# Mutating a nanobody against a DUF3795 protein

A tyrosine projected from a helix of the target, a DUF3795 domain-containing protein from Thermotogae, and met both CDR1 and CDR3 of the starting nanobody. Every structure here was predicted, and every effect came from a computed assessment of the interface rather than a measurement.

Target sequence: MDWVSSLRGYCGIDCGECNAYKATVNKDNALKAKTAAKWNEQLGTNMKPEELTCLGCKSNVNIRYCSECHIKACNETKGTEICSDCDSYPCDQITDFLKHMPEVKALLDQLYDIRKRFSK

Starting nanobody: QVQLQESGGGSVQAGGSLRLSCVASGSHFSNYIIDWYRQAPGKQRELVAGIFRSGSTNYGDFVKGRFTISRDNAKNTVYLQMDSLKPEDTAVYYCAALNKPPGYEGPPYWGHGTQVTVSS

A model of the two together, with the target as the first chain:
């Protein structure tokens, strides 16, 4: 299923809206440094700006946490393009992953319902 | 949801060794990135070591080969072997479990911390 944004990740998050992605594709080193500082302050981490290079989770260039993401690995193993395509949706893993992002969960719920209504 | 408990801290003379353990309760431990952070009084928290879902690892620059992180998914445990300890390593050591990229709402799961004190 093709999305208008084309950068929708396996988990439903839009990688095109991520500042790491934006900084990478725009070659914006100032944004990359600012984003690293902001994330580190908010989350207690210490990422370096060079660790933010990312072209989306469905590419081969990801930040540390995206390259090792268990949601990505699960979808790749099952051959699905998004968690709402999985017959087991919603599972405990995606529910825990999105518990602080209810708008993304709502999107996946809608996509799942649409798929179930129009599939045989 | 995961809860983390550190152990293995204590007092040791410079040049000595300690092994920290981080035991997780809850499901999906093997899907988490587990990091060790440390924080000395008046200093910012800093990454000591991290271990990914795949088993790959990274270390803070100050570690310089002295520490080794490992995981045992059957025991829901991550270890930090600390050798050649220096007084500068004195800090509270925290483990953290992460299941999603930085920049999204929702904190890592943090442990309570364990004190490491290295005397000259």
């Amino acid at each position: 299923m093709d999305w208008v944004s084309s950068l929708r990740g396996y988990c439903g998050i839009d990688c095109g809206e991520c500042n790491a992605y934006k900084a990478t594709v725009n070659k914006d080193n100032a944004l990359k440094a600012k984003t690293a500082a902001k994330w580190n302050e908010q989350l207690g981490t210490n990422m370096k700006p060079e660790e933010l290079t990312c072209l989306g989770c469905k590419s081969n260039v990801n930040i540390r946490y995206c390259s090792e993401c268990h949601i990505k690995a699960c979808n790749e193993t099952k051959g699905t393009e998004i968690c709402s395509d999985c017959d087991s949706y919603p599972c405990d893993q995606i529910t825990d992953f999105l518990k602080h992002m209810p708008e993304v969960k709502a999107l996946l719920d809608q996509l799942y319902d649409i798929r179930k209504r129009f599939s045989k | 949801q995961v809860q983390l408990q550190e152990s293995g801290g204590g007092s040791v003379q410079a040049g000595g060794s300690l092994r920290l353990s981080c035991v997780a309760s809850g499901s999906h431990f093997s899907n988490y990135i587990i990091d060790w952070y440390r924080q000395a009084p008046g200093k910012q928290r800093e990454l000591v070591a991290g271990i990914f879902r795949s088993g790959s690892t990274n270390y803070g620059d100050f570690v310089k080969g002295r520490f080794t992180i490992s995981r045992d998914n059957a025991k829901n445990t991550v270890y930090l072997q600390m050798d050649s300890l220096k007084p500068e390593d004195t800090a509270v050591y925290y483990c953290a479990a992460l299941n999603k990229p930085p920049g999204y709402e929702g904190p890592p799961y943090w442990g309570h911390g364990t004190q490491v004190t290295v005397s000259s």

Numbering is sequential along each chain and follows no antibody scheme. Each design was made by mutating the baseline, the best nanobody so far, and was compared with it.

## Design 1: Y32D

Binder Y32, in CDR1, hydrogen-bonded to target D96. Y32D yielded a binder predicted to grip the target far less firmly. No reliable pose emerged, but repulsion between the two aspartates was a plausible cause. The mutation was discarded.

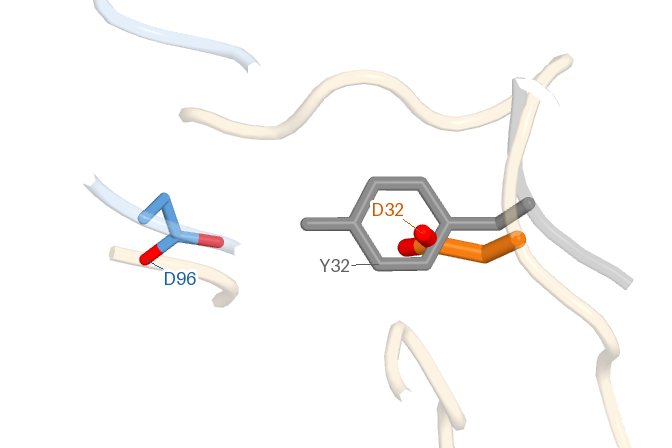
Y32D beside target D96, with the old side chain gray, the new one orange and the target blue. Here and below, any dashes link polar atoms that lie close in one sampled model; only those that persist from model to model count as bonds in the text.

## Design 2: Y32N/F52N

Asparagines replaced binder Y32, the partner of target D96, and CDR2's F52, which lay against target R64 and E68. Predicted affinity held roughly steady, and the baseline stayed. Binder N32 made no stable contact, while N52 hydrogen-bonded to R64 and still touched E68, so gains may have offset losses.

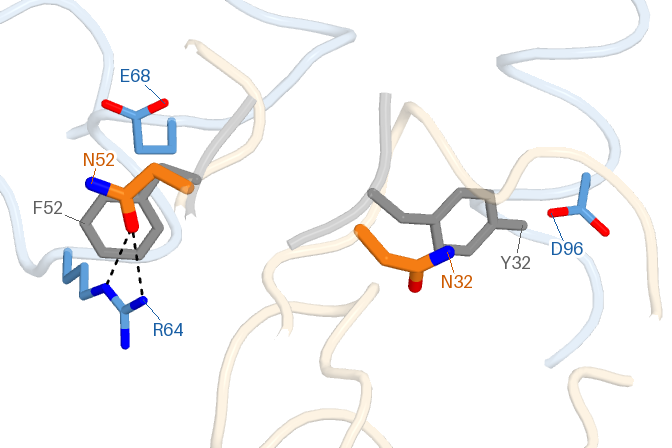
Y32N/F52N with target R64, E68 and D96.

## Design 3: F52Y/N99D

Binder F52 rested on target R64 and E68, while N99, in CDR3, touched target H70 and hydrogen-bonded to D96. Against F52Y/N99D, the baseline remained the better predicted binder. The new tyrosine preserved the packing, but the aspartate put a negative charge near D96. Repulsion was the likely problem, although neither mutation was tested alone.

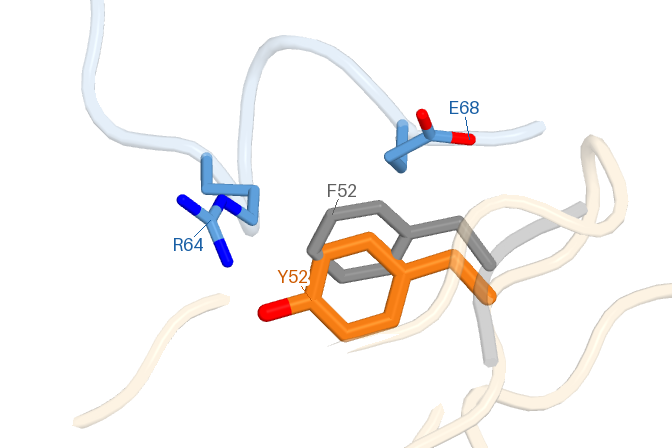
F52Y with target R64 and E68.

## Design 4: S56T

Binder S56, in CDR2, only grazed target E68. Predicted binding after S56T was about the same. Threonine touched and hydrogen-bonded to target R64, apparently for little net benefit, and was not retained.

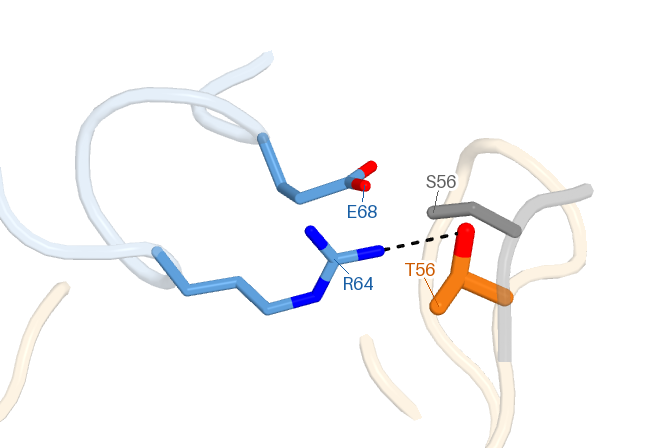
S56T with target R64 and E68.

## Design 5: F52M

A flexible methionine replaced the binder ring that lay against target R64 and E68. With F52M, the target was expected to be held more weakly, so phenylalanine stayed. Methionine touched both residues too, and the contacts did not explain the decline.

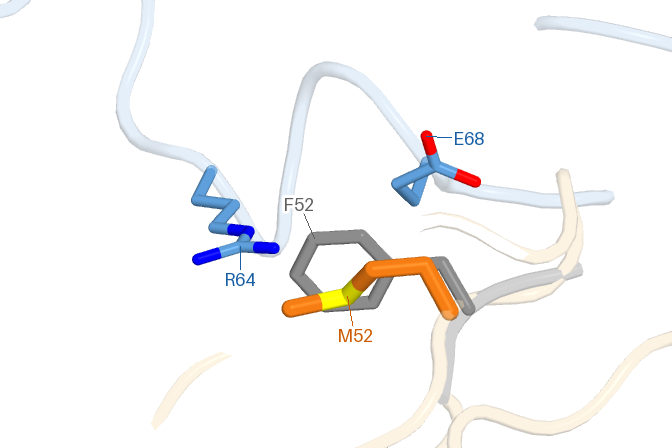
F52M with target R64 and E68.

## Design 6: D35Y

Binder D35, in CDR1, had no consistent partner on the target. D35Y produced a nanobody with a much firmer predicted grip, and it became the baseline. The tyrosine hydrogen-bonded to target Y65. Its greater length probably bridged a gap, and removing a charge may also have made this surface easier to bury.

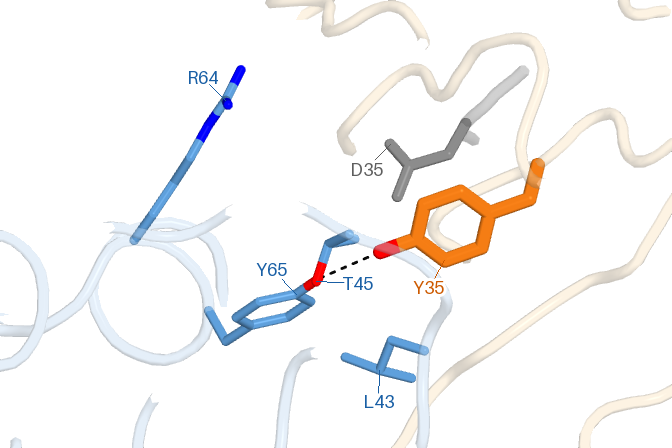
D35Y with target L43, T45, R64 and Y65.

## Design 7: N58E

Binder N58, in CDR2, brushed target R64. For the N58E variant, computed affinity improved. Glutamate formed a salt bridge with R64, suggesting that its added reach and negative charge suited the arginine. The baseline now carried D35Y/N58E.

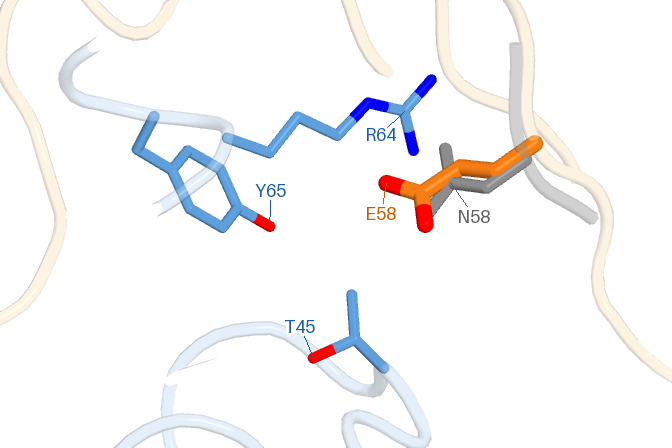
N58E with target T45, R64 and Y65.

## Design 8: Y32S/G103E

In this baseline, binder Y32 contacted target H70 as well as D96, and CDR3's G103 skimmed target W39 and Q42. Y32S/G103E was predicted to bind less well than the baseline and was dropped. The glutamate hydrogen-bonded to target N19 and W39, but the serine found no steady partner, and binder N99 lost its bonds to D96. Those losses may have outweighed the gains.

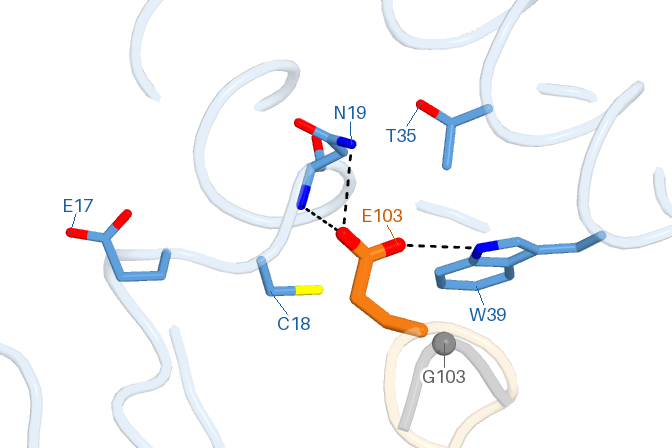
G103E with target E17, C18, N19, T35 and W39.

## Design 9: P107Q

Binder P107, in CDR3, leaned on target H100. Modelled binding after P107Q was essentially unchanged, and proline stayed. Glutamine only grazed target Q42, which suggested that the H100 contact was dispensable.

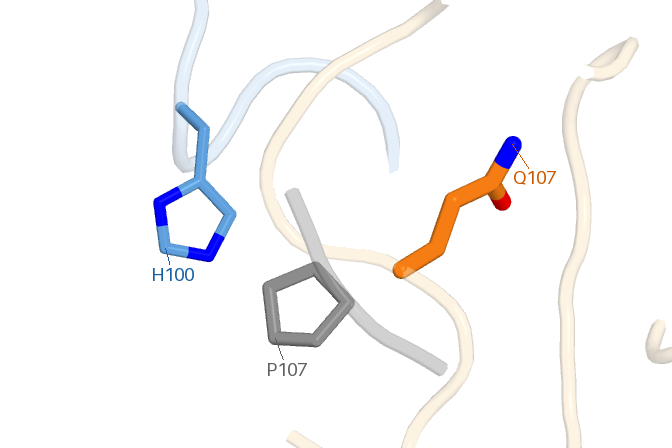
P107Q with target H100.

## Design 10: N99F/P102M

In CDR3, N99 hydrogen-bonded to the side chain and backbone of target D96, and P102 nestled against target W39, L43 and Y65. With N99F/P102M, the predicted hold on the target was far weaker, and the pair was rejected. Phenylalanine lay against target D96 and F97 without those bonds, while methionine touched target W39, I63 and Y65. Lost hydrogen bonding, a looser loop or both could have been responsible.

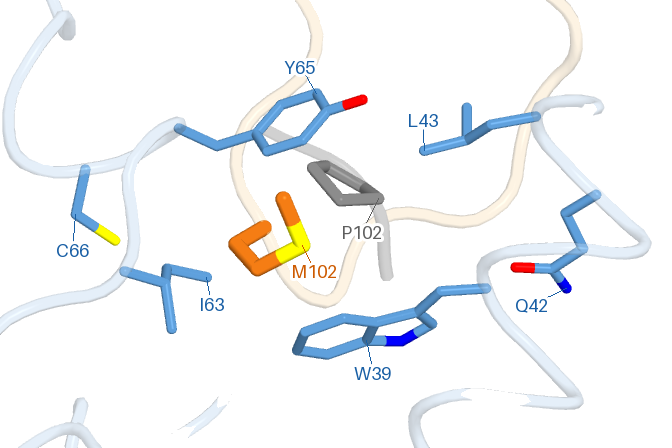
P102M with target W39, L43, I63 and Y65.

## Design 11: P102E

Glutamate replaced the binder proline beside target W39, L43 and Y65. P102E gave a binder predicted to grip less firmly and was not kept. The new side chain made only glancing contact with target I13 and C18. A charged group was probably ill suited to this largely nonpolar patch.

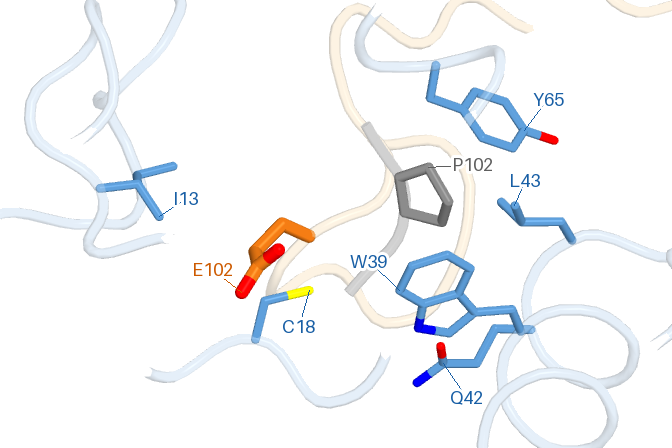
P102E with target I13, C18, W39, L43 and Y65.

## Design 12: R53G

Binder R53, in CDR2, lay against target H70. For R53G, predicted affinity declined sharply, so arginine stayed. Glycine lost that contact, and neighbouring binder S54 lost its backbone hydrogen bond to target E68. Removing the side chain may have both cost packing and loosened the loop.

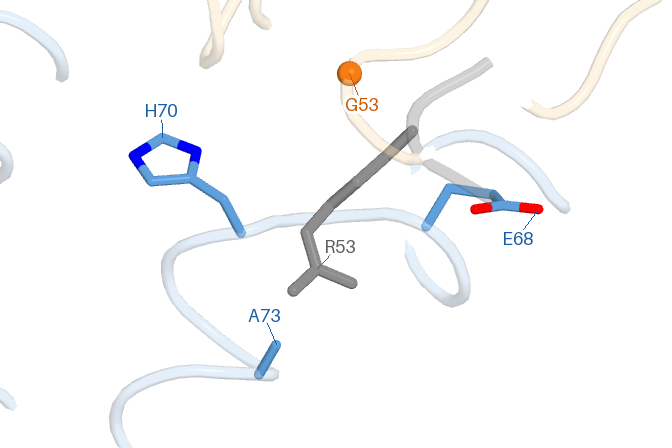
R53G with target E68, H70 and A73.

## Design 13: K100Q

Binder K100, in CDR3, rested on target F97. The baseline was predicted to outperform K100Q and was retained. Glutamine still touched F97 and added a hydrogen bond to its backbone, so local contacts did not explain the result. Packing lost elsewhere, at target H70, C66 and D96, may have contributed.

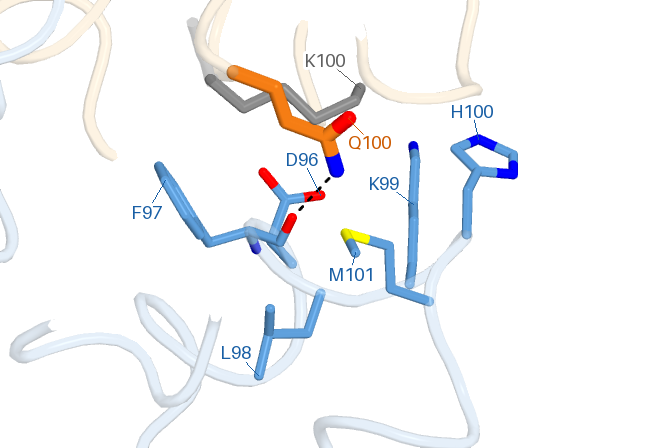
K100Q with target residues D96 through M101.

## Design 14: P102W/Y104V

Binder P102 touched target W39, L43 and Y65, while Y104, also in CDR3, covered target I13 and M101. Computed binding after P102W/Y104V was weaker, and the baseline stood. Tryptophan kept the proline's partners and reached target M47, but valine retained only M101. The cost could have come from losing either the rigid proline or the broad tyrosine ring.

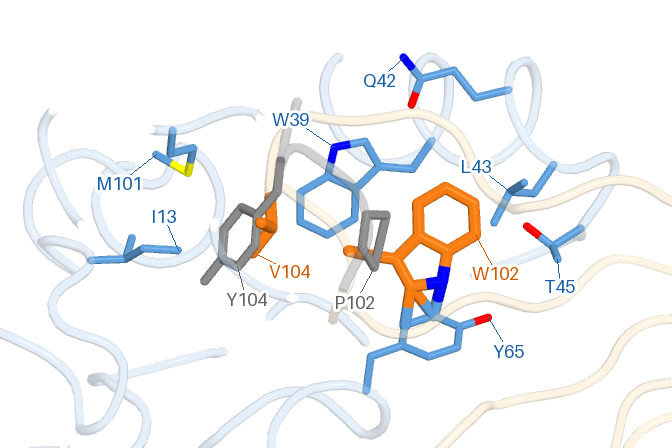
P102W/Y104V with target I13, W39, L43, Y65 and M101.

## Design 15: Y32K/Y109K

Binder Y32 and CDR3's Y109 both hydrogen-bonded to target D96, and Y32 also touched target H70. With Y32K/Y109K, the target was expected to be held more weakly, so both tyrosines stayed. Binder K32 formed a salt bridge with D96, whereas K109 made no lasting contact. The charge pair apparently could not replace what the tyrosines supplied together.

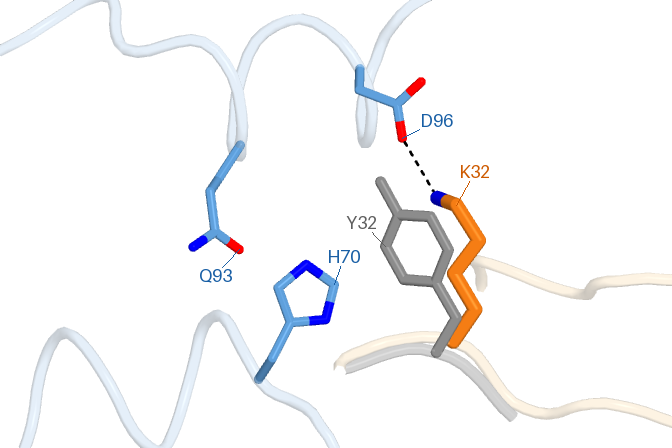
Y32K with target H70, Q93 and D96.

## Design 16: G106L/P108A

In CDR3, G106 lightly touched target H100, and P108 had no regular partner. G106L/P108A yielded a binder predicted to grip more firmly, and both mutations were adopted. Leucine only brushed target Q42 and L43, and alanine target K99. Elsewhere, binder K100 gained a hydrogen bond to the backbone of target F97, and the backbone of binder Y104 gained one to Q42. The loop may have settled into a better fit, though neither mutation could be credited alone.

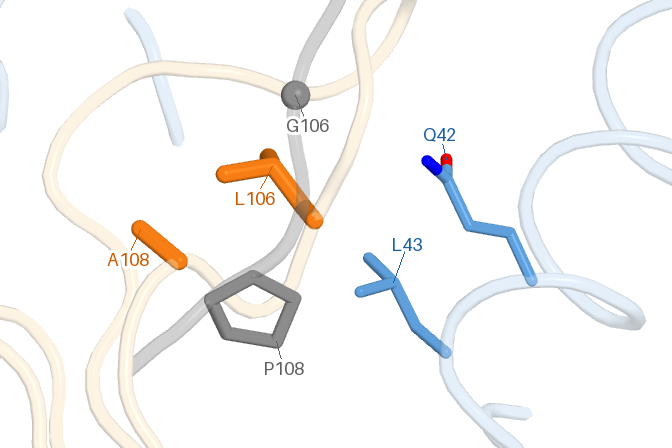
G106L/P108A with target Q42 and L43, the old binder laid onto the new pose.

## What the target wants from a binder

The best design overall carried D35Y/N58E/G106L/P108A. It was predicted to bind far better than the starting nanobody, with a confidently modelled interface.

Final nanobody: QVQLQESGGGSVQAGGSLRLSCVASGSHFSNYIIYWYRQAPGKQRELVAGIFRSGSTEYGDFVKGRFTISRDNAKNTVYLQMDSLKPEDTAVYYCAALNKPPGYELPAYWGHGTQVTVSS

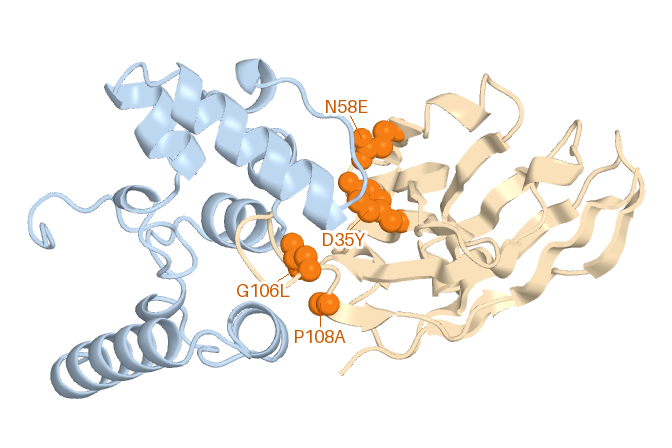
The final complex, with the target pale blue, the binder pale orange and the side chains that differ from the start as orange spheres.

The predictions favored a tyrosine at binder position 35 to reach target Y65, a glutamate at 58 to pair with target R64, and leucine with alanine at 106 and 108. They also favored keeping binder R53 against target H70, K100 against target F97, and P102 against target W39 and Y65. Evidence from paired mutations supported neutral hydrogen-bond donors at binder positions 32, 99 and 109 around target D96, and a broad ring at 104.

The predictions disfavored acidic side chains near target D96 and, in the binder, glutamate at 102, glycine at 53 and methionine at 52. A new hydrogen bond or salt bridge did not guarantee better predicted binding, particularly when established contacts were lost in exchange.